User: The target is phage repressor protein C with HTH and peptidase S24 domain, from Streptosporangium.

Target sequence: MRVRVEGNSMLPALRSGDWLWVRRGAPIRAGDLVVARLPSDPSRLIVKRAVWEADGEWWLESDNQRAPGRRDSWDFGALPPSALVGRVVLRYWPLTFLRAR

Starting antibody Fv: VH: QVQLVQSGAEVKKPGASVKVSCKAFGYTFDNPVIHWVRQAPGQGLEWVGWILMKFNVANYAQKFQGRVTMTRDTSISTAYMELSRLRSDDTAVYYCARKIRPESPYFIWGQGTMVTVSS VL: DIQMTQSPSSVSASVGDRVTIACRASESIGNALNWYQQRPGKAPQLLIYAAKPLLSGVPSRFSGSGSGTDFTLTINSLQPEDFATYYCQQGFGRHMTFGGGTKLEIK

In silico complex, binder last:
């Protein structure tokens, strides 16, 4: 599954416009980047960092806590397994062959 | 619907410790974040820290780092704040608070616990 | 962390006056701002949550406005029982952060 990053909530790890390869249903460990369904709009996907786990639920955080419009578990609580789409296994930038500064 | 009930007033001598409890009654959603806030007489409200009850993870304001410990017992829906090496300027009312729901900016508060530190 | 700047620190006003208290967040908090009233010797009481809605039982002379970083509490037609300290408090993100308070004194 491929998704594109929009917004700056995962800086510096992910930039707006980055393309991700997501392995659906992959086991999640603390520190992984995950794709989840936004609780207020399950048709919308978000990318967050899995931080803490208890009883199959994950506390997800934005890497950039100062991003405008940031939404993470501080705003919607821990997410159940049914809201987790998958683990990011590969980040690539189709434009990464240009020199990044 | 949700009510937070705190333990009773305490009088302590300098150098002692105090442990304040905060028990939730009524229907509660999973994953409450319990905040602790204090107010010294005639002073403003001062945030002490939070605990994520489900995950047993706590974070403290820098001023209290090394003197405060926040714990919980989820089987009885109770959070605890322990403050050690008490000083007279720790005299305050101590409150626990939580959001009604994670997405709500609205907090419900415990009734407060007066802690008096005197010789 | 988000810092809350509240002004003025104190105000003197007469019964019947309109009083406006300002609160500014160091970063956008959307509408995640609460207003509290604290009377002398009492616990703080919530007046307004989410910037604008009044809590049940709060007189209609109180109103909140603003979003993002700039918020106001307005008391229309000030009453003697409105003598208190008012606090803004942000509920966005990880920490509860309070303004320094505004002491309202009745002339």
């Amino acid at each position: 599954m491929r998704v594109r990053v929009e917004g700056n909530s995962m800086l510096p790890a992910l930039r707006s416009g980055d393309w991700l390869w997501v392995r659906r249903g992959a086991p999640i460990r603390a520190g992984d980047l995950v794709v989840a369904r936004l609780p207020s709009d399950p048709s919308r996907l978000i990318v967050k960092r899995a931080v803490w786990e208890a009883d199959g639920e994950w506390w997800l955080e934005s890497d950039n806590q100062r991003a405008p419009g940031r939404r993470d578990s501080w705003d919607f609580g821990a997410l159940p397994p049914s809201a987790l789409v998958g683990r990011v296994v590969l980040r690539y930038w189709p434009l990464t062959f240009l020199r990044a500064r | 619907q949700v009510q937070l009930v705190q333990s009773g007033a305490e009088v302590k001598k300098p150098g002692a410790s105090v442990k304040v409890s905060c028990k939730a009654f009524g229907y509660t959603f999973d994953n409450p974040v319990i905040h602790w806030v204090r107010q010294a007489p005639g002073q403003g409200l001062e945030w002490v820290g939070w605990i994520l009850m489900k995950f047993n993870v706590a974070n403290y304001a820098q001023k209290f780092q090394g003197r405060v410990t926040m714990t919980r017992d989820t089987s009885i829906s109770t959070a605890y704040m322990e403050l050690s090496r008490l000083r007279s300027d720790d005299t305050a009312v101590y409150y626990c608070a939580r959001k009604i729901r994670p997405e709500s900016p609205y907090f419900i508060w415990g009734q407060g616990t007066m802690v008096t530190v005197s010789s | 962390d988000i810092q809350m700047t509240q002004s003025p620190s104190s105000v003197s006003a007469s019964v019947g006056d309109r009083v406006t208290i300002a609160c500014r967040a160091s970063e956008s908090i959307g509408n995640a701002l609460n207003w509290y009233q604290q009377r002398p010797g009492k616990a703080p009481q919530l007046l307004i949550y989410a910037a604008k809605p009044l809590l049940s039982g709060v007189p209609s002379r109180f109103s909140g406005s603003g979003s993002g970083t700039d918020f106001t509490l307005t008391i229309n037609s000030l009453q003697p029982e409105d003598f208190a300290t008012y606090y803004c408090q942000q509920g966005f993100g990880r920490h509860m952060t309070f303004g320094g308070g505004t002491k309202l004194e009745i002339k």

Model: All structures and outcomes here are computed predictions, with no experiment behind them.

User: Numbering each chain sequentially, with H: for heavy, L: for light and no prefix for the target, what does H:V33I + H:V57I do?

Model: It scores far below the start, and no reliable binding pose emerges. Originally, H:Val33 in CDR-H1 rests against Trp74, and H:Val57 in CDR-H2 against Trp52. Isoleucine's extra carbon may crowd these rings, though either swap could be responsible.

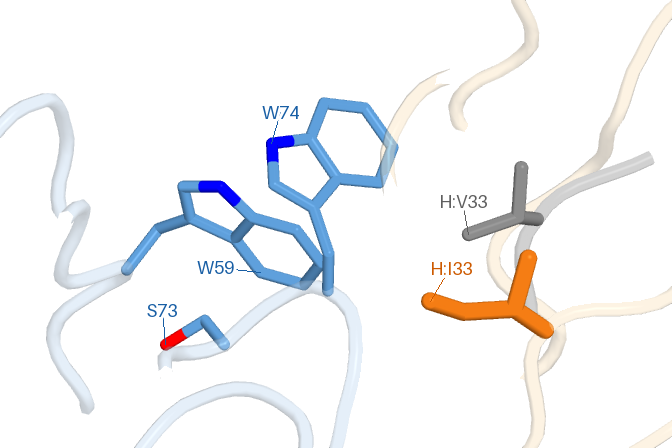
H:V33I near Trp59, Ser73 and Trp74, with the old side chain gray, the new one orange and target residues blue. Only one of the repeated predictions is pictured each time, with dashes for its possible hydrogen bonds; the text counts only contacts that most of the models share.

User: What about H:K54L + H:P102G?

Model: The pair is predicted to be strongly deleterious, leaving the binding mode uncertain. In the start, H:Lys54 touches Ala54 and forms a salt bridge with Glu57, while H:Pro102 in CDR-H3 meets Phe76 and Gly77. Leucine cannot pair with a charge, and glycine may loosen the loop.

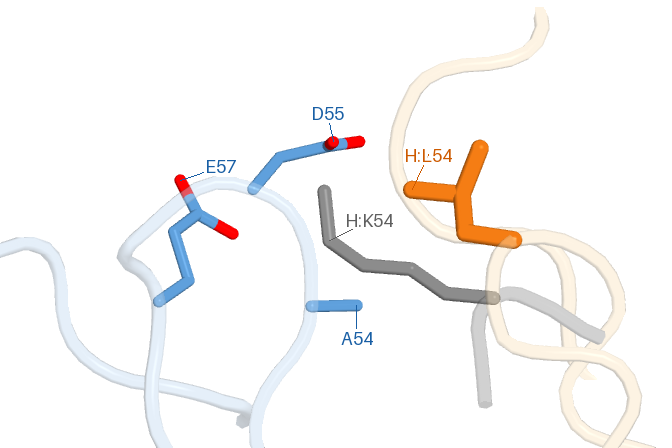
H:K54L overlaid on the earlier pose, beside Ala54, Asp55 and Glu57.

User: How does H:L52I + H:R101F fare?

Model: It scores above the start and becomes the best design so far. H:Ile52 in CDR-H2 keeps leucine's contacts with Trp52, Trp59 and Trp74, while neither residue at H:101 steadily touches the target. Elsewhere, H:Val33 gains Trp59, L:Glu27 packs against Arg66 and the L:Phe92 backbone hydrogen-bonds to Arg70, though H:Pro102 loses Gly77. Isoleucine may fit the aromatic patch better, but the swaps' effects cannot be separated.

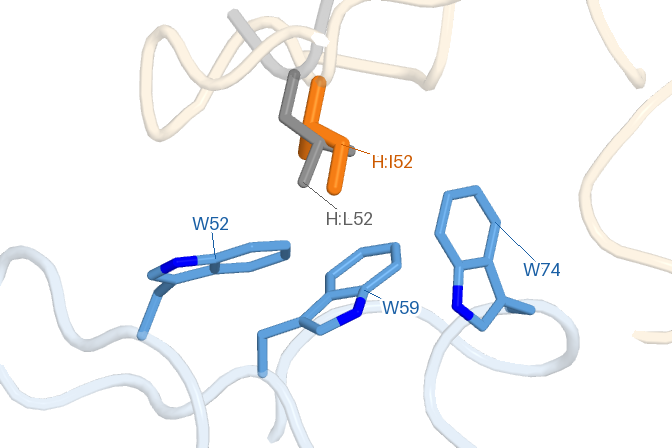
H:L52I among Trp52, Trp59 and Trp74.

User: From there, H:W50I + H:I52F + H:K54I?

Model: Predicted binding is much weaker, with no dependable pose. The swaps remove the H:Trp50 ring from Trp74, enlarge H:52 within the tryptophan patch and erase the charge facing Glu57. Any of these could hurt.

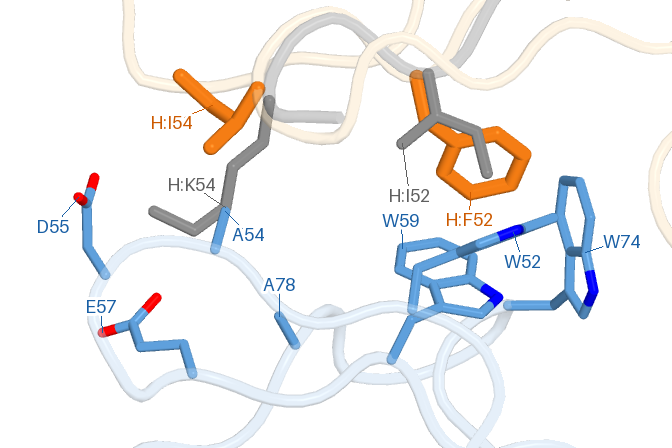
H:I52F + H:K54I on the earlier pose, with Trp52, Glu57, Trp59 and Trp74.

User: And H:V57F + L:R94F?

Model: This falls far below the best design so far and cannot be placed reliably. Beforehand, L:Arg94 in CDR-L3 pairs with Glu61 and lies against Trp74. Phenylalanine forfeits that salt bridge, while a ring at H:57 may fit poorly against Trp52.

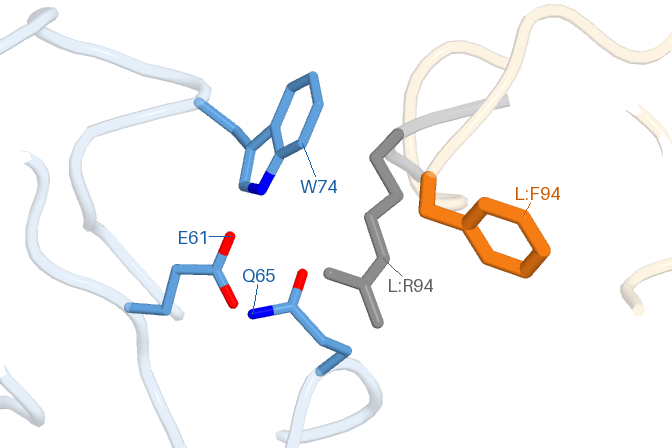
L:R94F on the earlier pose, near Glu61, Gln65 and Trp74.

User: What does H:P32Q do alone?

Model: It is predicted to be beneficial and is carried forward. Neither residue at this CDR-H1 position makes a steady contact, but neighboring H:Asn31 now touches Gly77 and hydrogen-bonds to the Ala78 backbone. Removing proline's constraint plausibly lets the loop settle against the target.

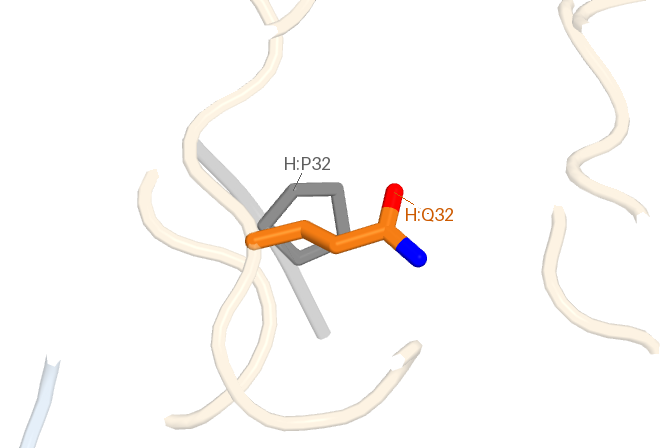
H:P32Q, with no target residue near enough to draw.

User: How about H:N31R + H:S104G + L:A32D?

Model: This design is predicted to bind more tightly, and all three swaps stay. H:Arg31 gives up asparagine's Gly77 contact but lies along Glu57, Ala78 and Pro80, with a salt bridge to Glu57 and a backbone-to-backbone hydrogen bond with Ala78. In CDR-L1, L:Asp32 pairs with Arg71, where alanine had no steady contact. H:104 stays out of contact.

Nearby, H:Gln32 hydrogen-bonds to the Phe76 backbone, H:Phe101 reaches Arg71 and H:Pro102 shifts from Phe76 to Ser40, while L:Glu27 loses its packing against Arg66. The complementary charges probably help, though no swap is isolated.

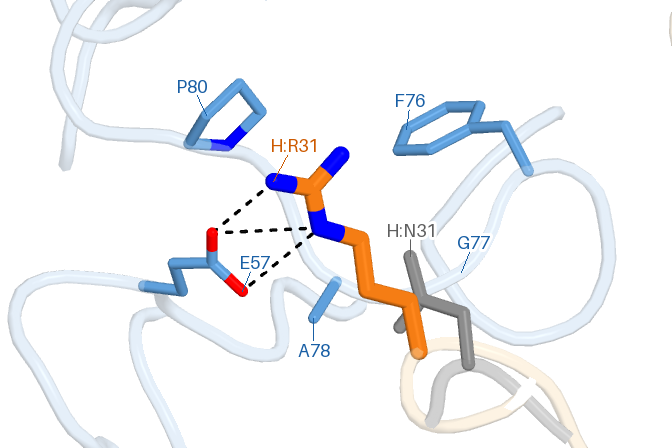
H:N31R with Glu57, Phe76, Gly77, Ala78 and Pro80.

User: What happens with H:R31N + H:I52H?

Model: It scores far below the best design so far. H:Asn31 regains Gly77 but lacks the Glu57 salt bridge and Pro80 contact. H:His52 keeps only Trp59, suggesting that a polar ring suits this patch poorly. Surrounding contacts rearrange too, and H:Gln32 loses its hydrogen bond.

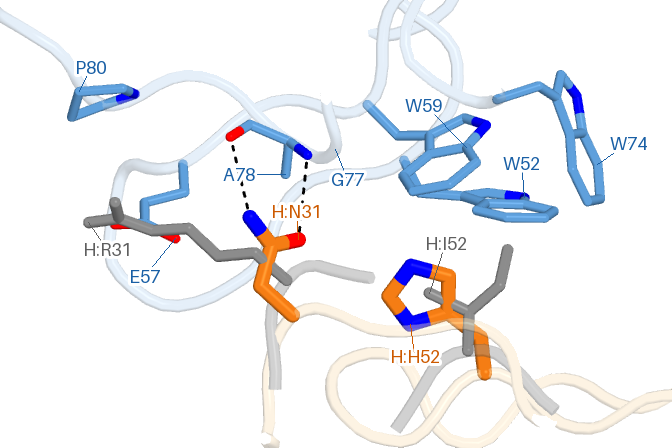
H:R31N + H:I52H with Trp52, Glu57, Trp59, Trp74 and Ala78.

User: And H:K54Y + H:F55S + L:E27Y?

Model: The combination is predicted to be deleterious. H:Phe55 in CDR-H2 spans Trp52, Glu53, Ala54, Trp59 and Ala78, whereas serine holds none of them. H:Tyr54 touches Trp52 and Ala54, and L:Tyr27 in CDR-L1 touches Arg66, but each gives up a salt bridge, to Glu57 and Arg66 respectively. The new aromatic packing apparently cannot cover these losses.

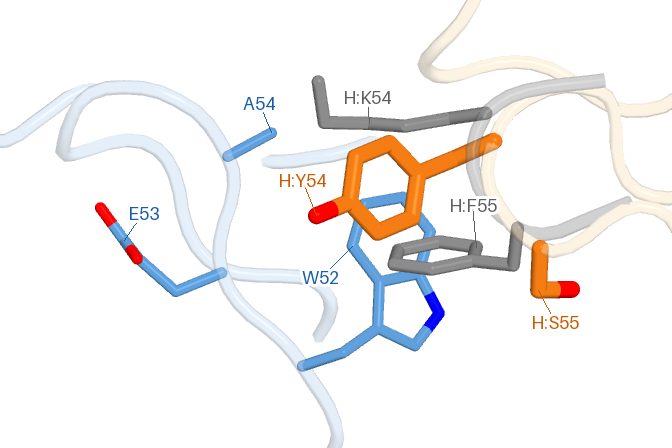
H:K54Y + H:F55S near Trp52, Glu53 and Ala54, with the old binder overlaid on the new pose.

User: What of H:W50L + H:F55H + L:G93I?

Model: It is expected to bind far more weakly, and its pose is unresolved. Leucine offers Trp74 less surface than H:Trp50, and histidine makes the broad H:55 contact more polar. L:Gly93 has no steady contact, but replacing it could distort CDR-L3.

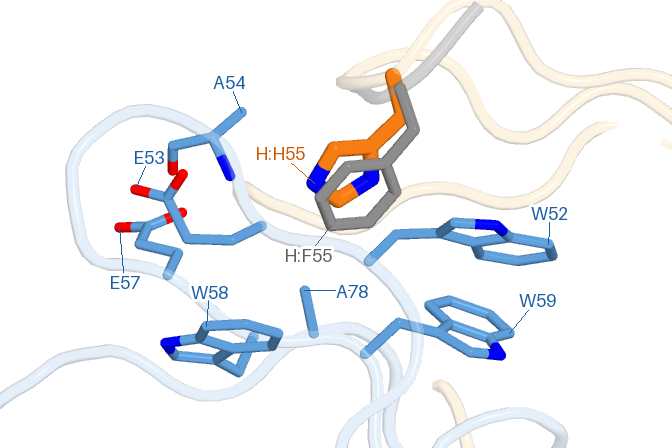
H:F55H on the earlier pose, near Trp52, Glu53, Ala54, Trp59 and Ala78.

User: How does H:I34V + H:V57R compare?

Model: It scores above the best design so far and takes its place. H:Arg57 lies against Trp52 as valine did, and H:34 in CDR-H1 has no steady contact either way. Arginine can stack favorably on an aromatic ring, but the contacts themselves do not explain the gain.

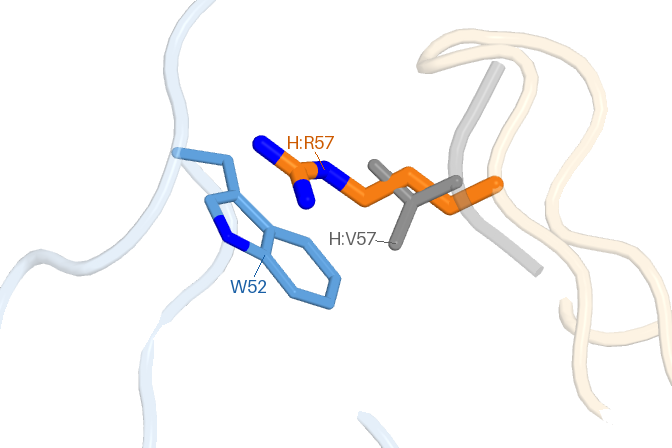
H:V57R beside Trp52.

User: What about H:I52E alone?

Model: The swap is predicted to be strongly deleterious. Glutamate retains Trp59 but loses Trp52 and Trp74, and a new contact between H:Lys54 and Ala78 does not compensate. Burying a charge among tryptophans is probably costly, and this single swap is the clearest evidence for keeping H:52 nonpolar.

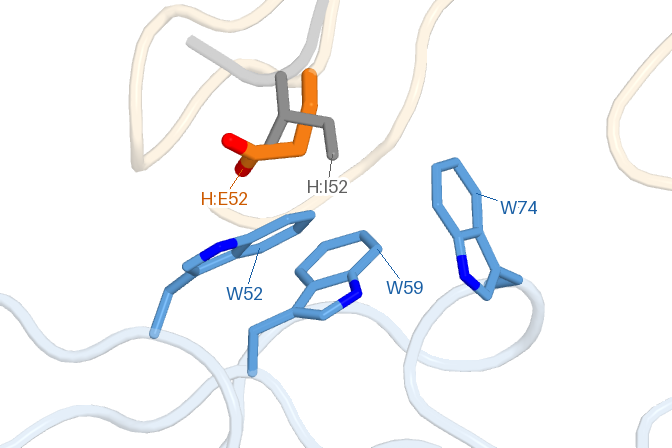
H:I52E among Trp52, Trp59 and Trp74.

User: And H:R57P + H:P105V?

Model: Modelled binding weakens sharply. H:Pro57 loses Trp52, while H:Lys54 no longer packs against Glu57, nor H:Phe55 against Trp59. H:105 in CDR-H3 only grazes Arg71 before and after. Proline may distort CDR-H2, although the other swap could contribute.

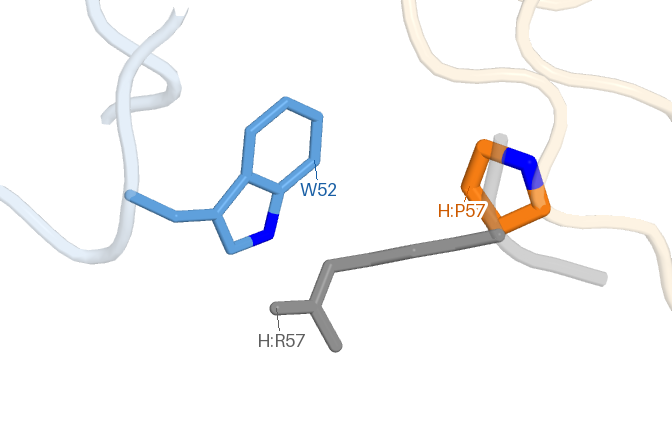
H:R57P beside Trp52.

User: What does H:I52F + L:R94V give?

Model: It scores far below the best design so far, without a trustworthy pose. Phenylalanine may be too bulky for isoleucine's place among the tryptophans, and valine cannot replace the salt bridge from L:Arg94 to Glu61.

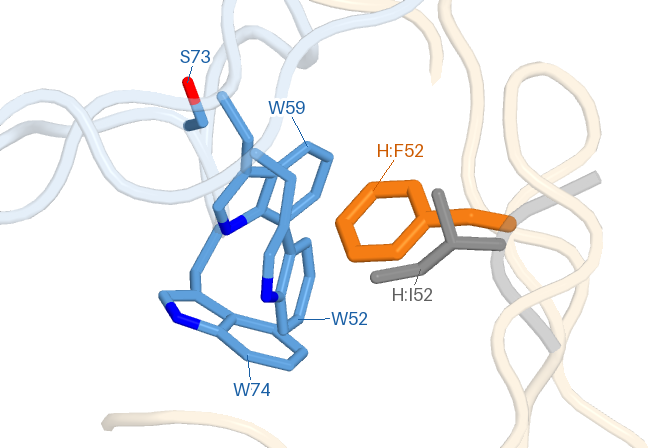
H:I52F on the earlier pose, with Trp52, Trp59, Ser73 and Trp74.

User: How about H:Q32R + H:R57S + H:K99F?

Model: These are predicted to be highly deleterious together, and the complex is uncertain. Before the swaps, H:Gln32 hydrogen-bonds to the Phe76 backbone, H:Arg57 covers Trp52 and H:Lys99 in CDR-H3 pairs with Asp75. Phenylalanine removes that charge, serine offers little packing surface and arginine may not reproduce glutamine's geometry.

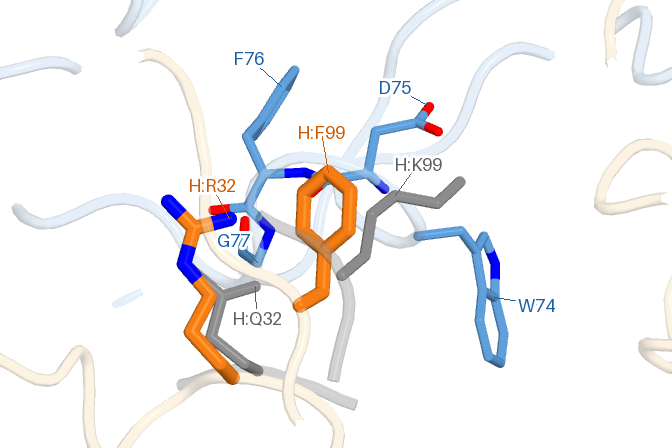
H:Q32R + H:K99F on the earlier pose, with Trp74, Asp75, Phe76 and Gly77.

User: And H:R31Y?

Model: It is predicted to bind more weakly, so arginine stays. Tyrosine still touches Glu57 and Ala78 but loses the salt bridge, the backbone hydrogen bond and the Pro80 contact. As with asparagine, this suggests that arginine's reach and charge matter here.

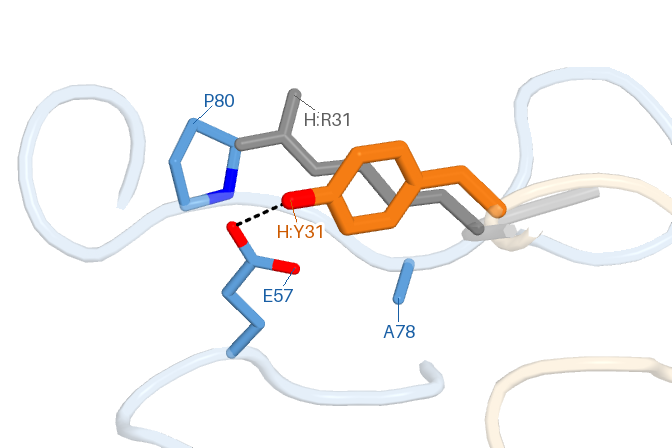
H:R31Y with Glu57, Ala78 and Pro80.

User: Which design is best overall, and what does this target want?

Model: The best carries H:N31R + H:P32Q + H:I34V + H:L52I + H:V57R + H:R101F + H:S104G + L:A32D. It scores far above the start, with a confidently predicted interface.

Its sequence: VH: QVQLVQSGAEVKKPGASVKVSCKAFGYTFDRQVVHWVRQAPGQGLEWVGWIIMKFNRANYAQKFQGRVTMTRDTSISTAYMELSRLRSDDTAVYYCARKIFPEGPYFIWGQGTMVTVSS VL: DIQMTQSPSSVSASVGDRVTIACRASESIGNDLNWYQQRPGKAPQLLIYAAKPLLSGVPSRFSGSGSGTDFTLTINSLQPEDFATYYCQQGFGRHMTFGGGTKLEIK

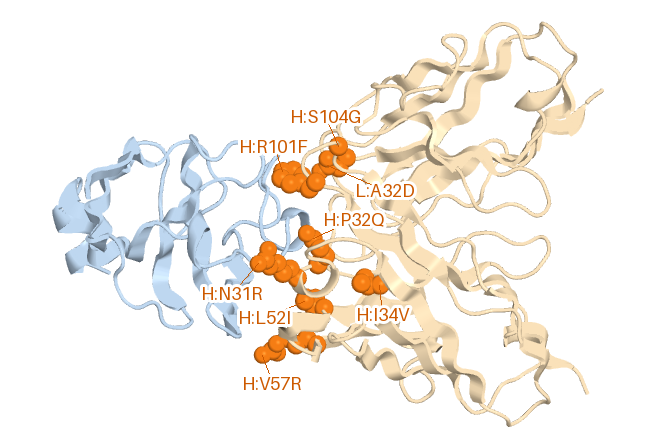
The whole final complex, with the target pale blue, the binder pale orange and side chains that differ from the start as orange spheres.

The predictions favor a closely fitted nonpolar core against Trp52, Trp59 and Trp74: small H:Val33, aliphatic H:Ile52, and aromatic H:Trp50 and H:Phe55, with H:Arg57 alongside Trp52. Around it they favor complementary charges, with H:Arg31 and H:Lys54 facing Glu57, H:Lys99 facing Asp75, L:Arg94 facing Glu61, and acidic L:Glu27 and L:Asp32 facing Arg66 and Arg71. H:Gln32 adds a hydrogen bond to the target's backbone, L:Phe92 meets Arg66 and Arg70, and H:Phe101 ends up against Ser40, Arg71, Asp75 and Phe76.

They most directly disfavor glutamate at H:52 and tyrosine at H:31. Less certainly, because the swaps come in groups, they argue against rings at H:52, proline at H:57, smaller residues at H:50 or H:55, and trading salt bridges for hydrophobic bulk.